# A nanobody against Nocardia CutA

The starting design was a 113-residue nanobody (VHH) set against a largely helical surface of the divalent cation tolerance protein CutA from Nocardia.

Target sequence: MSTEVWSITTTTPTEEAAVAIADAAVAGRLAGAAWVSGPLQSSWWHLGESGHGSEWKVELRTTTALRDQLAACIKDLHPWDNPELTGTRIEWCLDEYRQWIEKSTGAPE

Starting binder: EVQLVESGGGVVQPGGSLRLSCVASRIIVSENIMAWYRQTPGNQRDWLATIYRKGTLDYADSVKGRFTVSRDNAKNTVYLQMNSLRPEDTALYYCRDILGNYWGQGTLVTVSS

Computed backbone of the complex, before any changes:
């Protein structure tokens, strides 16, 4: 049974927070890769009011085995109490890419 | 250079208790995500418990209710209180700074009759 790869996404109020999450997740081997994009214009509904702002997006690649730990670590690092934190299972990827994500995550040898 | 030094391992009878300590240097345990793992010969390190920066605690099902992770920020130390120990808890126990990916040397726990 091959390892499933997951894409995990969160957004942050500052570029500094986004970079901190991305770098920490990769350094901790909770993700094999991470990307920061932004600033993005956002629109949302909060506590009965609509709003908008600027946000930065973090997209990370991990495995099923590490998905929940990665999410918990992102939540812990996150400046917001209830951030966007979503995951999508990657239905197909290059086999060599899957292997690279596996090698790049988990406890070091 | 970051160092994590585990201590408190030893030999204990089934049903006994033991408290492990992990003293950190060059990192601040309350500003990091700290965790405990264990390893038996020929196997990968198994995650046991995590204490997050915000104080949330998480446990593997195999130790839930028996083990408690905590920290003392003034002493820059993380603890693992192990109660109701079983022979299968015999292992080398490691402290880890997850985000920095730093590991200690391990402390041996042996549970035997």
């Amino acid at each position: 049974m091959s390892t499933e790869v997951w894409s995990i996404t969160t957004t942050t109020p500052t570029e500094e927070a986004a970079v901190a999450i991305a770098d920490a997740a990769v350094a901790g081997r909770l993700a094999g890769a991470a990307w920061v994009s932004g600033p993005l214009q956002s629109s949302w509904w909060h506590l009965g009011e609509s709003g908008h702002g600027s946000e930065w997006k973090v997209e990370l690649r991990t495995t099923t085995a590490l998905r929940d730990q990665l999410a918990a670590c992102i939540k812990d690092l996150h400046p917001w109490d209830n951030p966007e934190l979503t995951g999508t299972r990657i239905e197909w990827c290059l086999d060599e890419y899957r292997q690279w994500i596996e090698k790049s995550t988990g406890a070091p040898e | 250079e970051v160092q994590l030094v585990e201590s408190g391992g030893g030999v204990v009878q089934p049903g006994g208790s033991l408290r492990l300590s992990c003293v950190a240097s060059r990192i601040i345990v309350s500003e990091n995500i700290m965790a405990w793992y264990r390893q038996t010969p020929g196997n990968q390190r198994d995650w046991l418990a995590t204490i997050y920066r915000k104080g949330t605690l998480d446990y593997a099902d195999s130790v839930k209710g028996r083990f408690t992770v905590s920290r003392d920020n003034a002493k820059n130390t993380v603890y693992l209180q192990m109660n109701s120990l079983r022979p299968e808890d015999t292992a080398l126990y490691y402290c880890r700074d997850i985000l920095g990916n730093y590991w200690g040397q391990g402390t041996l726990v042996t549970v035997s009759s």

Residues are numbered sequentially along each chain, not by an antibody scheme. All structures and changes in binding described here were computed, not measured.

The binder's CDR2 gathered around target Asp76: Tyr52 lay against it, Arg53 formed a salt bridge with it, and Lys54 hydrogen-bonded to the backbone there and on either side. Ile33 of CDR1 rested on target Cys73 and Asp76. CDR3 covered the patch around target Ala24, Gly28 and Leu30, while framework Trp103 met target Ala107 and Pro108.

## 1. N101D

Compared with the starting design, the binder carrying N101D showed essentially no change in predicted affinity. Asp101 leaned on target Arg29 as the asparagine had, but its charge formed no salt bridge. Binder Leu99 lost a backbone hydrogen bond to target Gly28, and the starting design was kept.

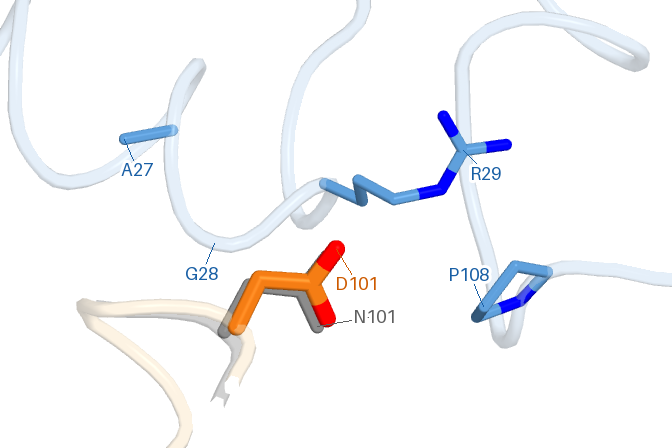
N101D near target Arg29 and Pro108, with the old side chain gray, the new one orange and target residues blue. In every panel, a dashed line is a polar contact in that particular model; the text goes by what most predictions agree on, which may be fewer bonds.

## 2. K54Y

Introduced into CDR2, K54Y severely compromised predicted affinity. Lys54 had hydrogen-bonded to the backbone of target Lys75, Asp76 and His78, and the variant could not be placed reliably. A flexible, positive side chain suits the exposed carbonyls at a helix end, which a rigid ring probably could not serve.

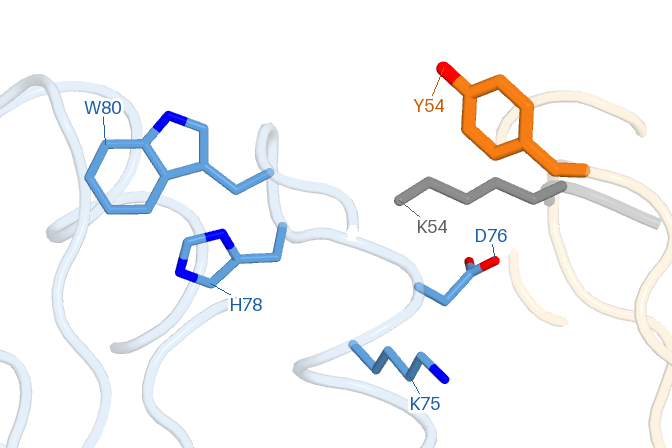
K54Y overlaid on the earlier pose, beside target Lys75, Asp76 and His78.

## 3. K54G/L99G

With K54G/L99G in place, the binder was predicted to fall far short of the best design so far. No dependable binding mode emerged. The glycines removed both the lysine and the CDR3 leucine that covered target Ala24, Cys73 and Leu77, and may also have loosened both loops.

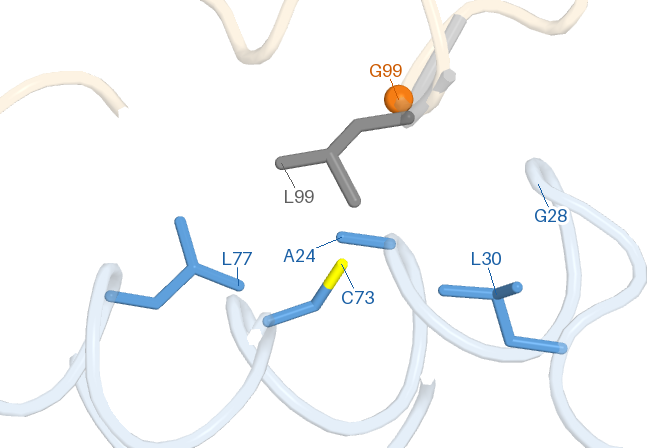
L99G overlaid on the earlier pose, near target Ala24, Cys73 and Leu77.

## 4. I33Y/R53D

The I33Y/R53D variant was expected to bind much more weakly than the best design so far. Its position on the target was uncertain. Asp53 may have been repelled by target Asp76, the arginine's former partner, or Tyr33 may have crowded target Cys73.

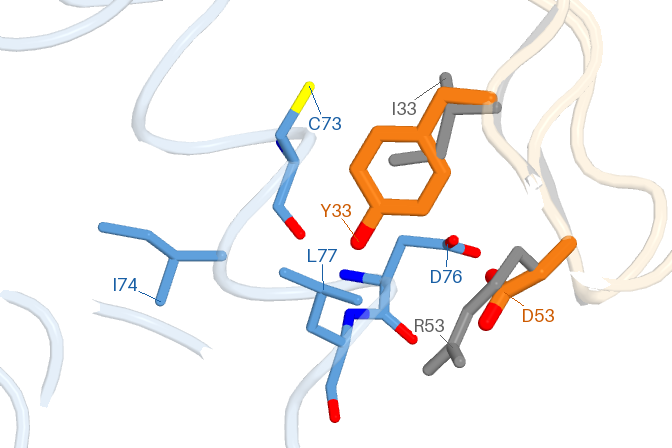
I33Y/R53D overlaid on the earlier pose, near target Cys73, Asp76 and Leu77.

## 5. Y52N/R96T

Set against the best design so far, Y52N/R96T fared far worse in predicted binding. The complex was poorly defined. Tyr52 had spanned target Ala72, Cys73 and Asp76, and Arg96 of CDR3 had hydrogen-bonded to the target's Gly28 backbone. Both replacements were plausibly too short for those roles.

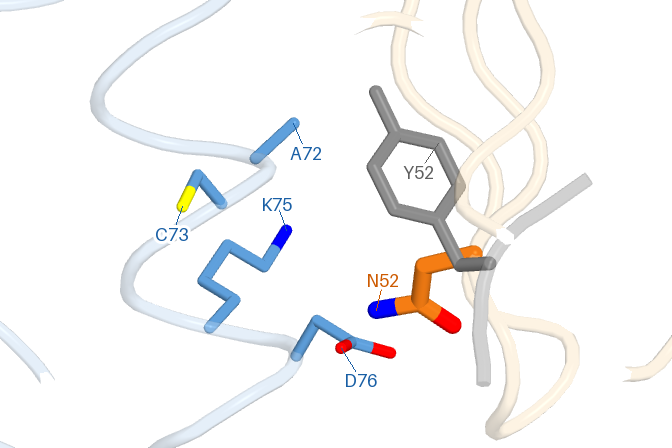
Y52N beside target Ala72, Cys73 and Asp76.

## 6. I33W/L99H

The binder carrying I33W/L99H showed a large loss of predicted affinity. Both original aliphatic side chains had touched target Cys73, and with two rings in their place no convincing arrangement was found. Either substitution could have been responsible.

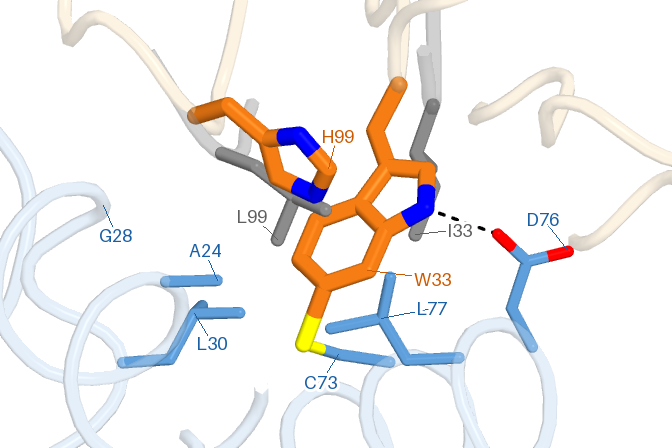
I33W/L99H near target Ala24, Cys73 and Leu77.

## 7. D58L

Introduced into CDR2, D58L greatly improved predicted affinity. Asp58 had made no lasting contact, whereas Leu58 settled against target Asp68 and Gln69. The leucine probably covered the nonpolar stems of these side chains while removing a negative charge from the vicinity of Asp68.

Binder Tyr52 also gained a hydrogen bond to the Gln69 backbone. Ile33 lost contact with target Asp76, Arg53 with target Leu77, and Leu99 gave up its bond to target Gly28. This became the best design so far.

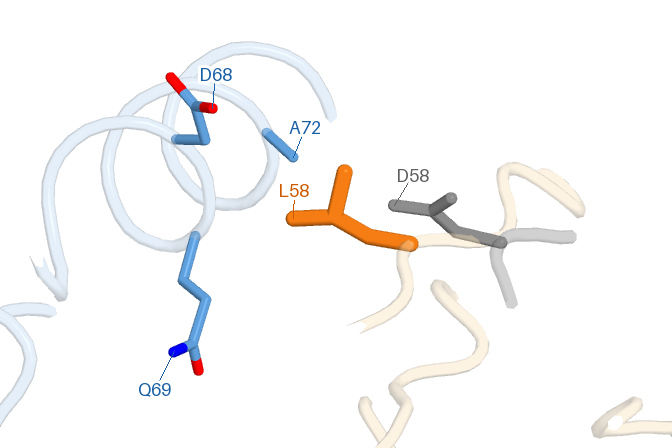
D58L beside target Asp68, Gln69 and Ala72.

## 8. Y52F/R53N

With Y52F/R53N in place, the binder was predicted to underperform the best design so far by a wide margin. It could not be docked with confidence. Phenylalanine lacked the hydroxyl that presumably bonded to target Gln69, and asparagine could not form a salt bridge with target Asp76, but the two effects were not separated.

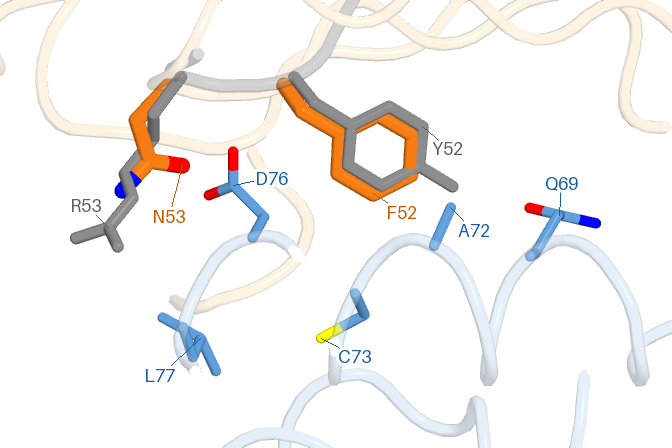
Y52F/R53N near target Gln69, Cys73 and Asp76.

## 9. L58F/L99V

The L58F/L99V variant was expected to show much weaker binding than the best design so far. Its placement was unresolved. Phenylalanine may have fitted poorly against target Asp68 and Gln69, or valine may have fallen short of target Ala24, which Leu99 had reached.

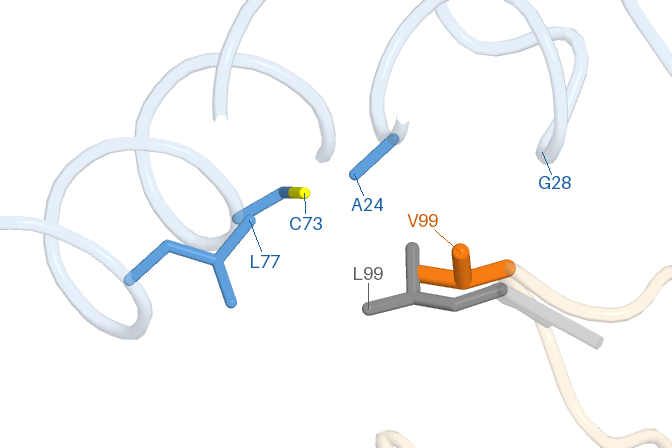
L99V near target Ala24, Gly28 and Cys73.

## 10. R53Y/R96S

R53Y/R96S stood far below the best design so far in predicted affinity. The binder shifted. Tyr53 kept a backbone hydrogen bond to target Asp76 but traded the salt bridge for contact with target Ala24 and Leu77, while Ser96 lost the bond to target Gly28.

Binder Gly55 and Thr56 gained bonds to Asp76, but Lys54 lost those to the Asp76 and His78 backbone, and Ile98 left target Leu30. The new contacts apparently did not compensate.

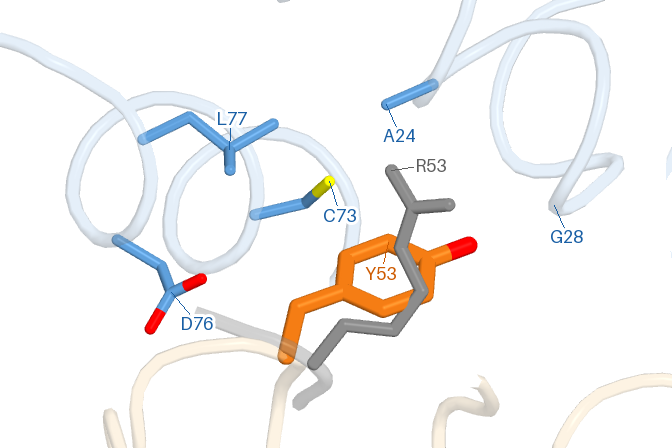
R53Y near target Ala24, Asp76 and Leu77, with the old binder overlaid on the new pose.

## 11. N32S

Compared with the best design so far, the binder carrying N32S showed no appreciable change in predicted affinity. Neither residue at this CDR1 position engaged the target steadily, which probably explains the tolerance. Binder Arg53 regained contact with target Leu77, but the substitution was not kept.

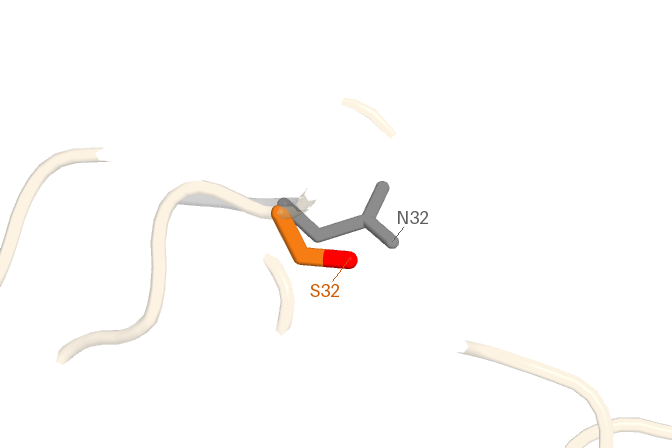
N32S, with no target residue close enough to be drawn.

## 12. N101D

Introduced again, now alongside Leu58, N101D left predicted affinity about the same. Asn101 had grazed target Ala27 and Pro108, and the aspartate brushed only Pro108. Binder Arg53 again reached target Leu77. Position 101 seemed peripheral, and the asparagine stayed.

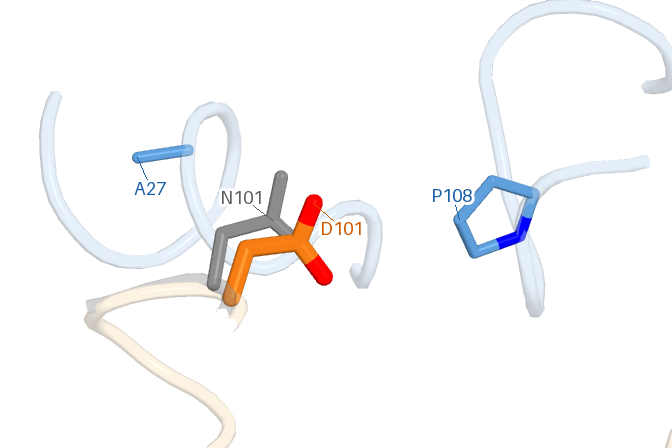
N101D beside target Ala27 and Pro108.

## 13. T50L/L99Y

With T50L/L99Y in place, the binder was predicted to do far worse than the best design so far. No reliable complex emerged. Thr50 of CDR2 had only skimmed target Gln69, and Leu99 had rested on target Ala24. Both replacements added bulk, and Leu50 offered no polar group to the glutamine.

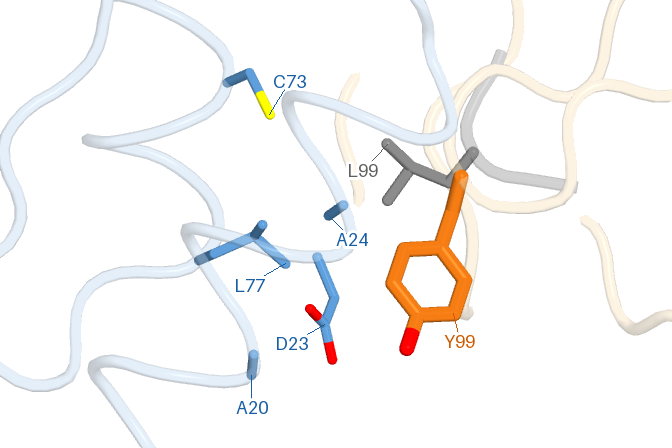
L99Y near target Ala24, Cys73 and Leu77.

## 14. I33L/T50N

The I33L/T50N variant was expected to bind more strongly than the best design so far. Asn50 turned a glancing contact with target Gln69 into a hydrogen bond, as paired amides readily do. Leu33 left target Cys73 and only brushed target Leu30, while binder Arg96 lost its bond to target Gly28. The new bond was a plausible source of the gain, though neither substitution was tested alone. Both were carried forward.

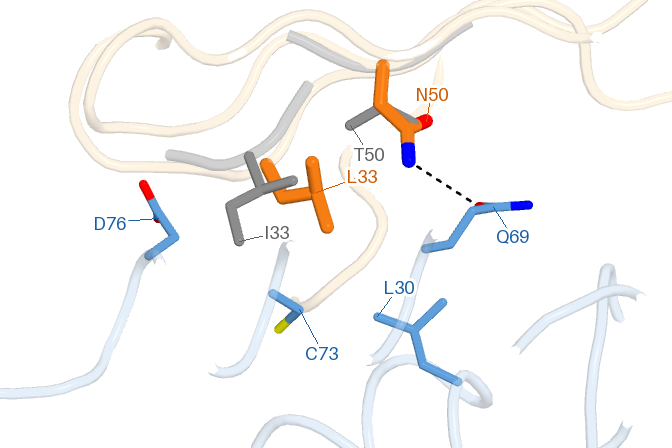
I33L/T50N near target Leu30, Gln69 and Cys73.

## 15. Y52N/R96I

Against the new best design, Y52N/R96I fared far worse in predicted binding. The binder found no well-defined position. Arg96 now only skirted target Gly28, Arg29, Ala107 and Pro108, so suspicion fell mainly on the loss of Tyr52, with its bond to target Gln69 and its cover of the helix.

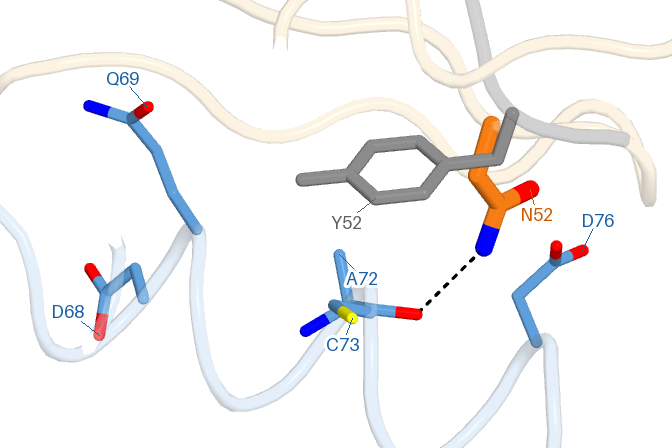
Y52N near target Gln69, Ala72, Cys73 and Asp76.

## 16. L99Y

The binder carrying L99Y alone showed about the same predicted affinity as the best design so far. Tyr99 kept the leucine's contacts with target Ala24 and Cys73, reached Leu77 and hydrogen-bonded to Asp76. Binder Trp47 and Arg96 gained bonds to target Gln69 and Gly28, respectively. The contacts did not explain why no gain followed, and Leu99 stayed. Tolerance of tyrosine here pointed toward T50L as the trouble in design 13, although the background differed.

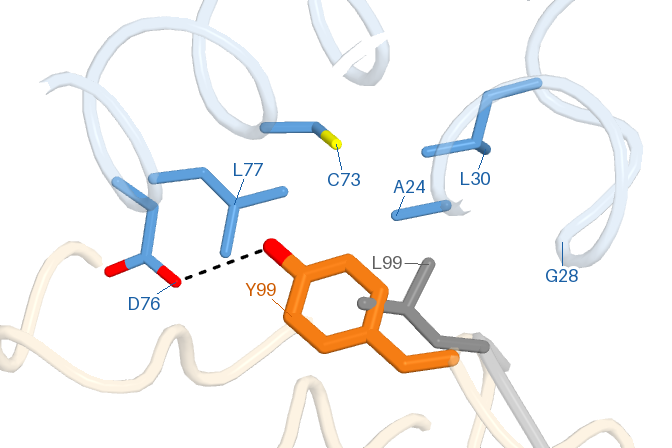
L99Y near target Ala24, Cys73, Asp76 and Leu77.

## 17. N32S/Y52F

Introduced together, N32S/Y52F sharply reduced predicted affinity. The binding mode became uncertain. Asn32 had no steady target contact and N32S had been neutral earlier, so the likelier cause was removal of the Tyr52 hydroxyl, and with it the bond to the target's Gln69 backbone.

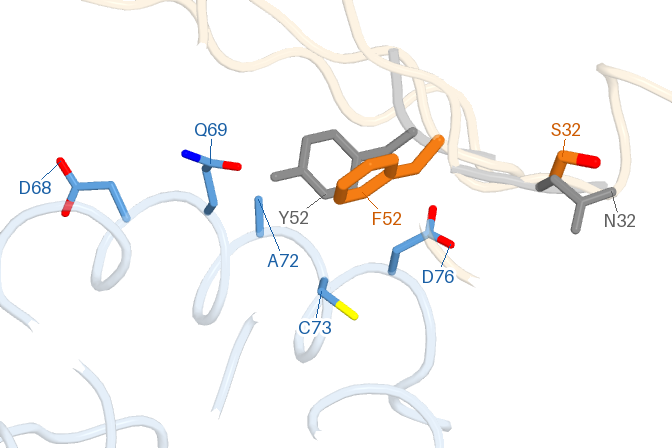
N32S/Y52F, shown with target Gln69, Ala72, Cys73 and Asp76.

## 18. R53A/L99I

With R53A/L99I in place, the binder was predicted to outperform the best design so far. Ala53 gave up all the arginine's side-chain contacts with target Asp76 but kept the backbone hydrogen bond. Ile99 stayed against target Ala24 and left Cys73. The contacts did not explain the gain, but the salt bridge was evidently dispensable here, so its loss alone was unlikely to account for designs 4, 8 and 10. Both substitutions were kept.

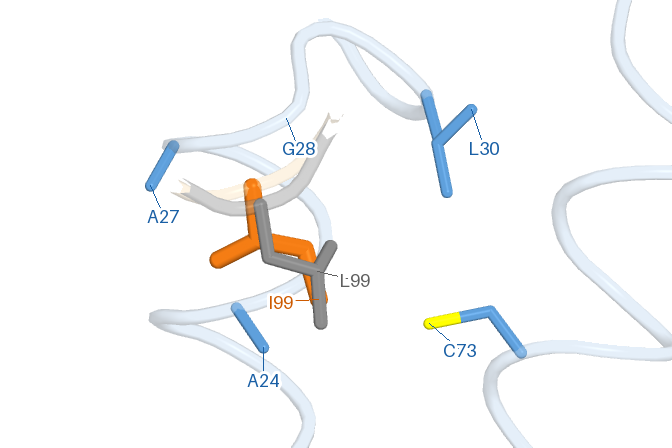
L99I near target Ala24, Gly28 and Leu30.

## 19. L33K/L58M

The L33K/L58M variant was expected to bind far more weakly than the best design so far. It could not be positioned reliably. Lysine brought a charge to a site bordering nonpolar target Leu30, and flexible methionine may have fitted target Asp68 and Gln69 less well than leucine.

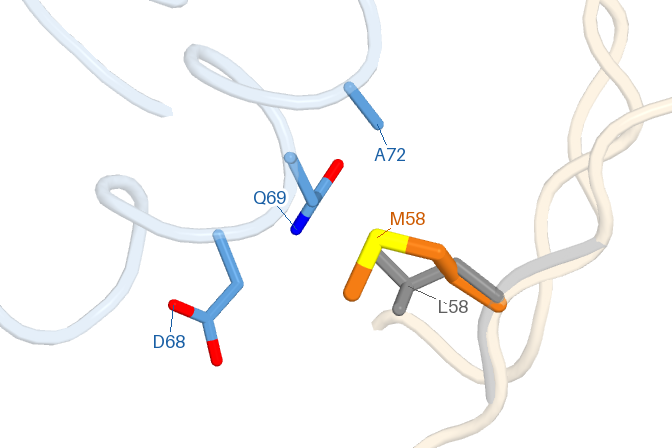
L58M overlaid on the earlier pose, beside target Asp68, Gln69 and Ala72.

## What this target asks of a binder

The best overall was design 18, carrying I33L/T50N/R53A/D58L/L99I. It had a confidently modelled interface and far stronger predicted binding than the start.

Final binder: EVQLVESGGGVVQPGGSLRLSCVASRIIVSENLMAWYRQTPGNQRDWLANIYAKGTLLYADSVKGRFTVSRDNAKNTVYLQMNSLRPEDTALYYCRDIIGNYWGQGTLVTVSS

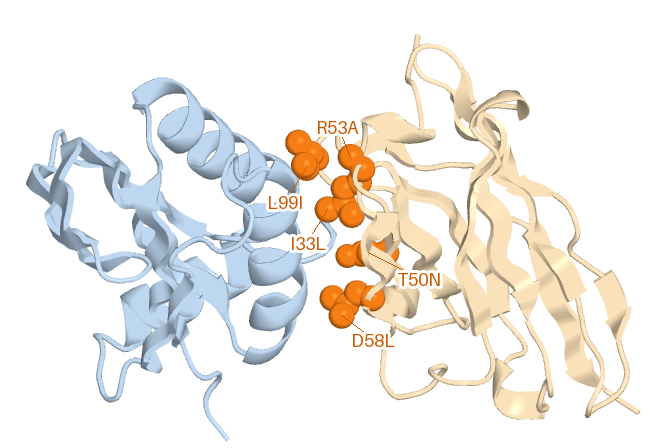
The final complex, with the target pale blue, the binder pale orange and side chains that differ from the start as orange spheres.

The predictions favored a binder whose CDR2 followed the target helix from Asp68 to Asp76. Near Asp68 and Gln69, they favored leucine over aspartate at binder position 58, the one gain traced to a single substitution, and an amide at position 50 to bond with Gln69. Along the helix they favored Tyr52, with both ring and hydroxyl, and at its end Lys54, bonding to the target backbone. Position 53 could be as small as alanine, contributing through its backbone.

In CDR3, hydrophobic side chains at 98 and 99 covered target Ala24, Gly28 and Leu30, with some latitude in size at 99. Framework Gln44, Trp47 and Trp103 added contacts with target Glu109, Gln69 and Ala107, respectively. Binder positions 32 and 101 tolerated the conservative changes tried.

The predictions argued most clearly against replacing Lys54 or Tyr52. Rings or a charge at 33, leucine at 50, aspartate, asparagine or tyrosine at 53, phenylalanine or methionine at 58, and replacements of Arg96 also accompanied large predicted losses, but only in pairs, so those warnings are tentative.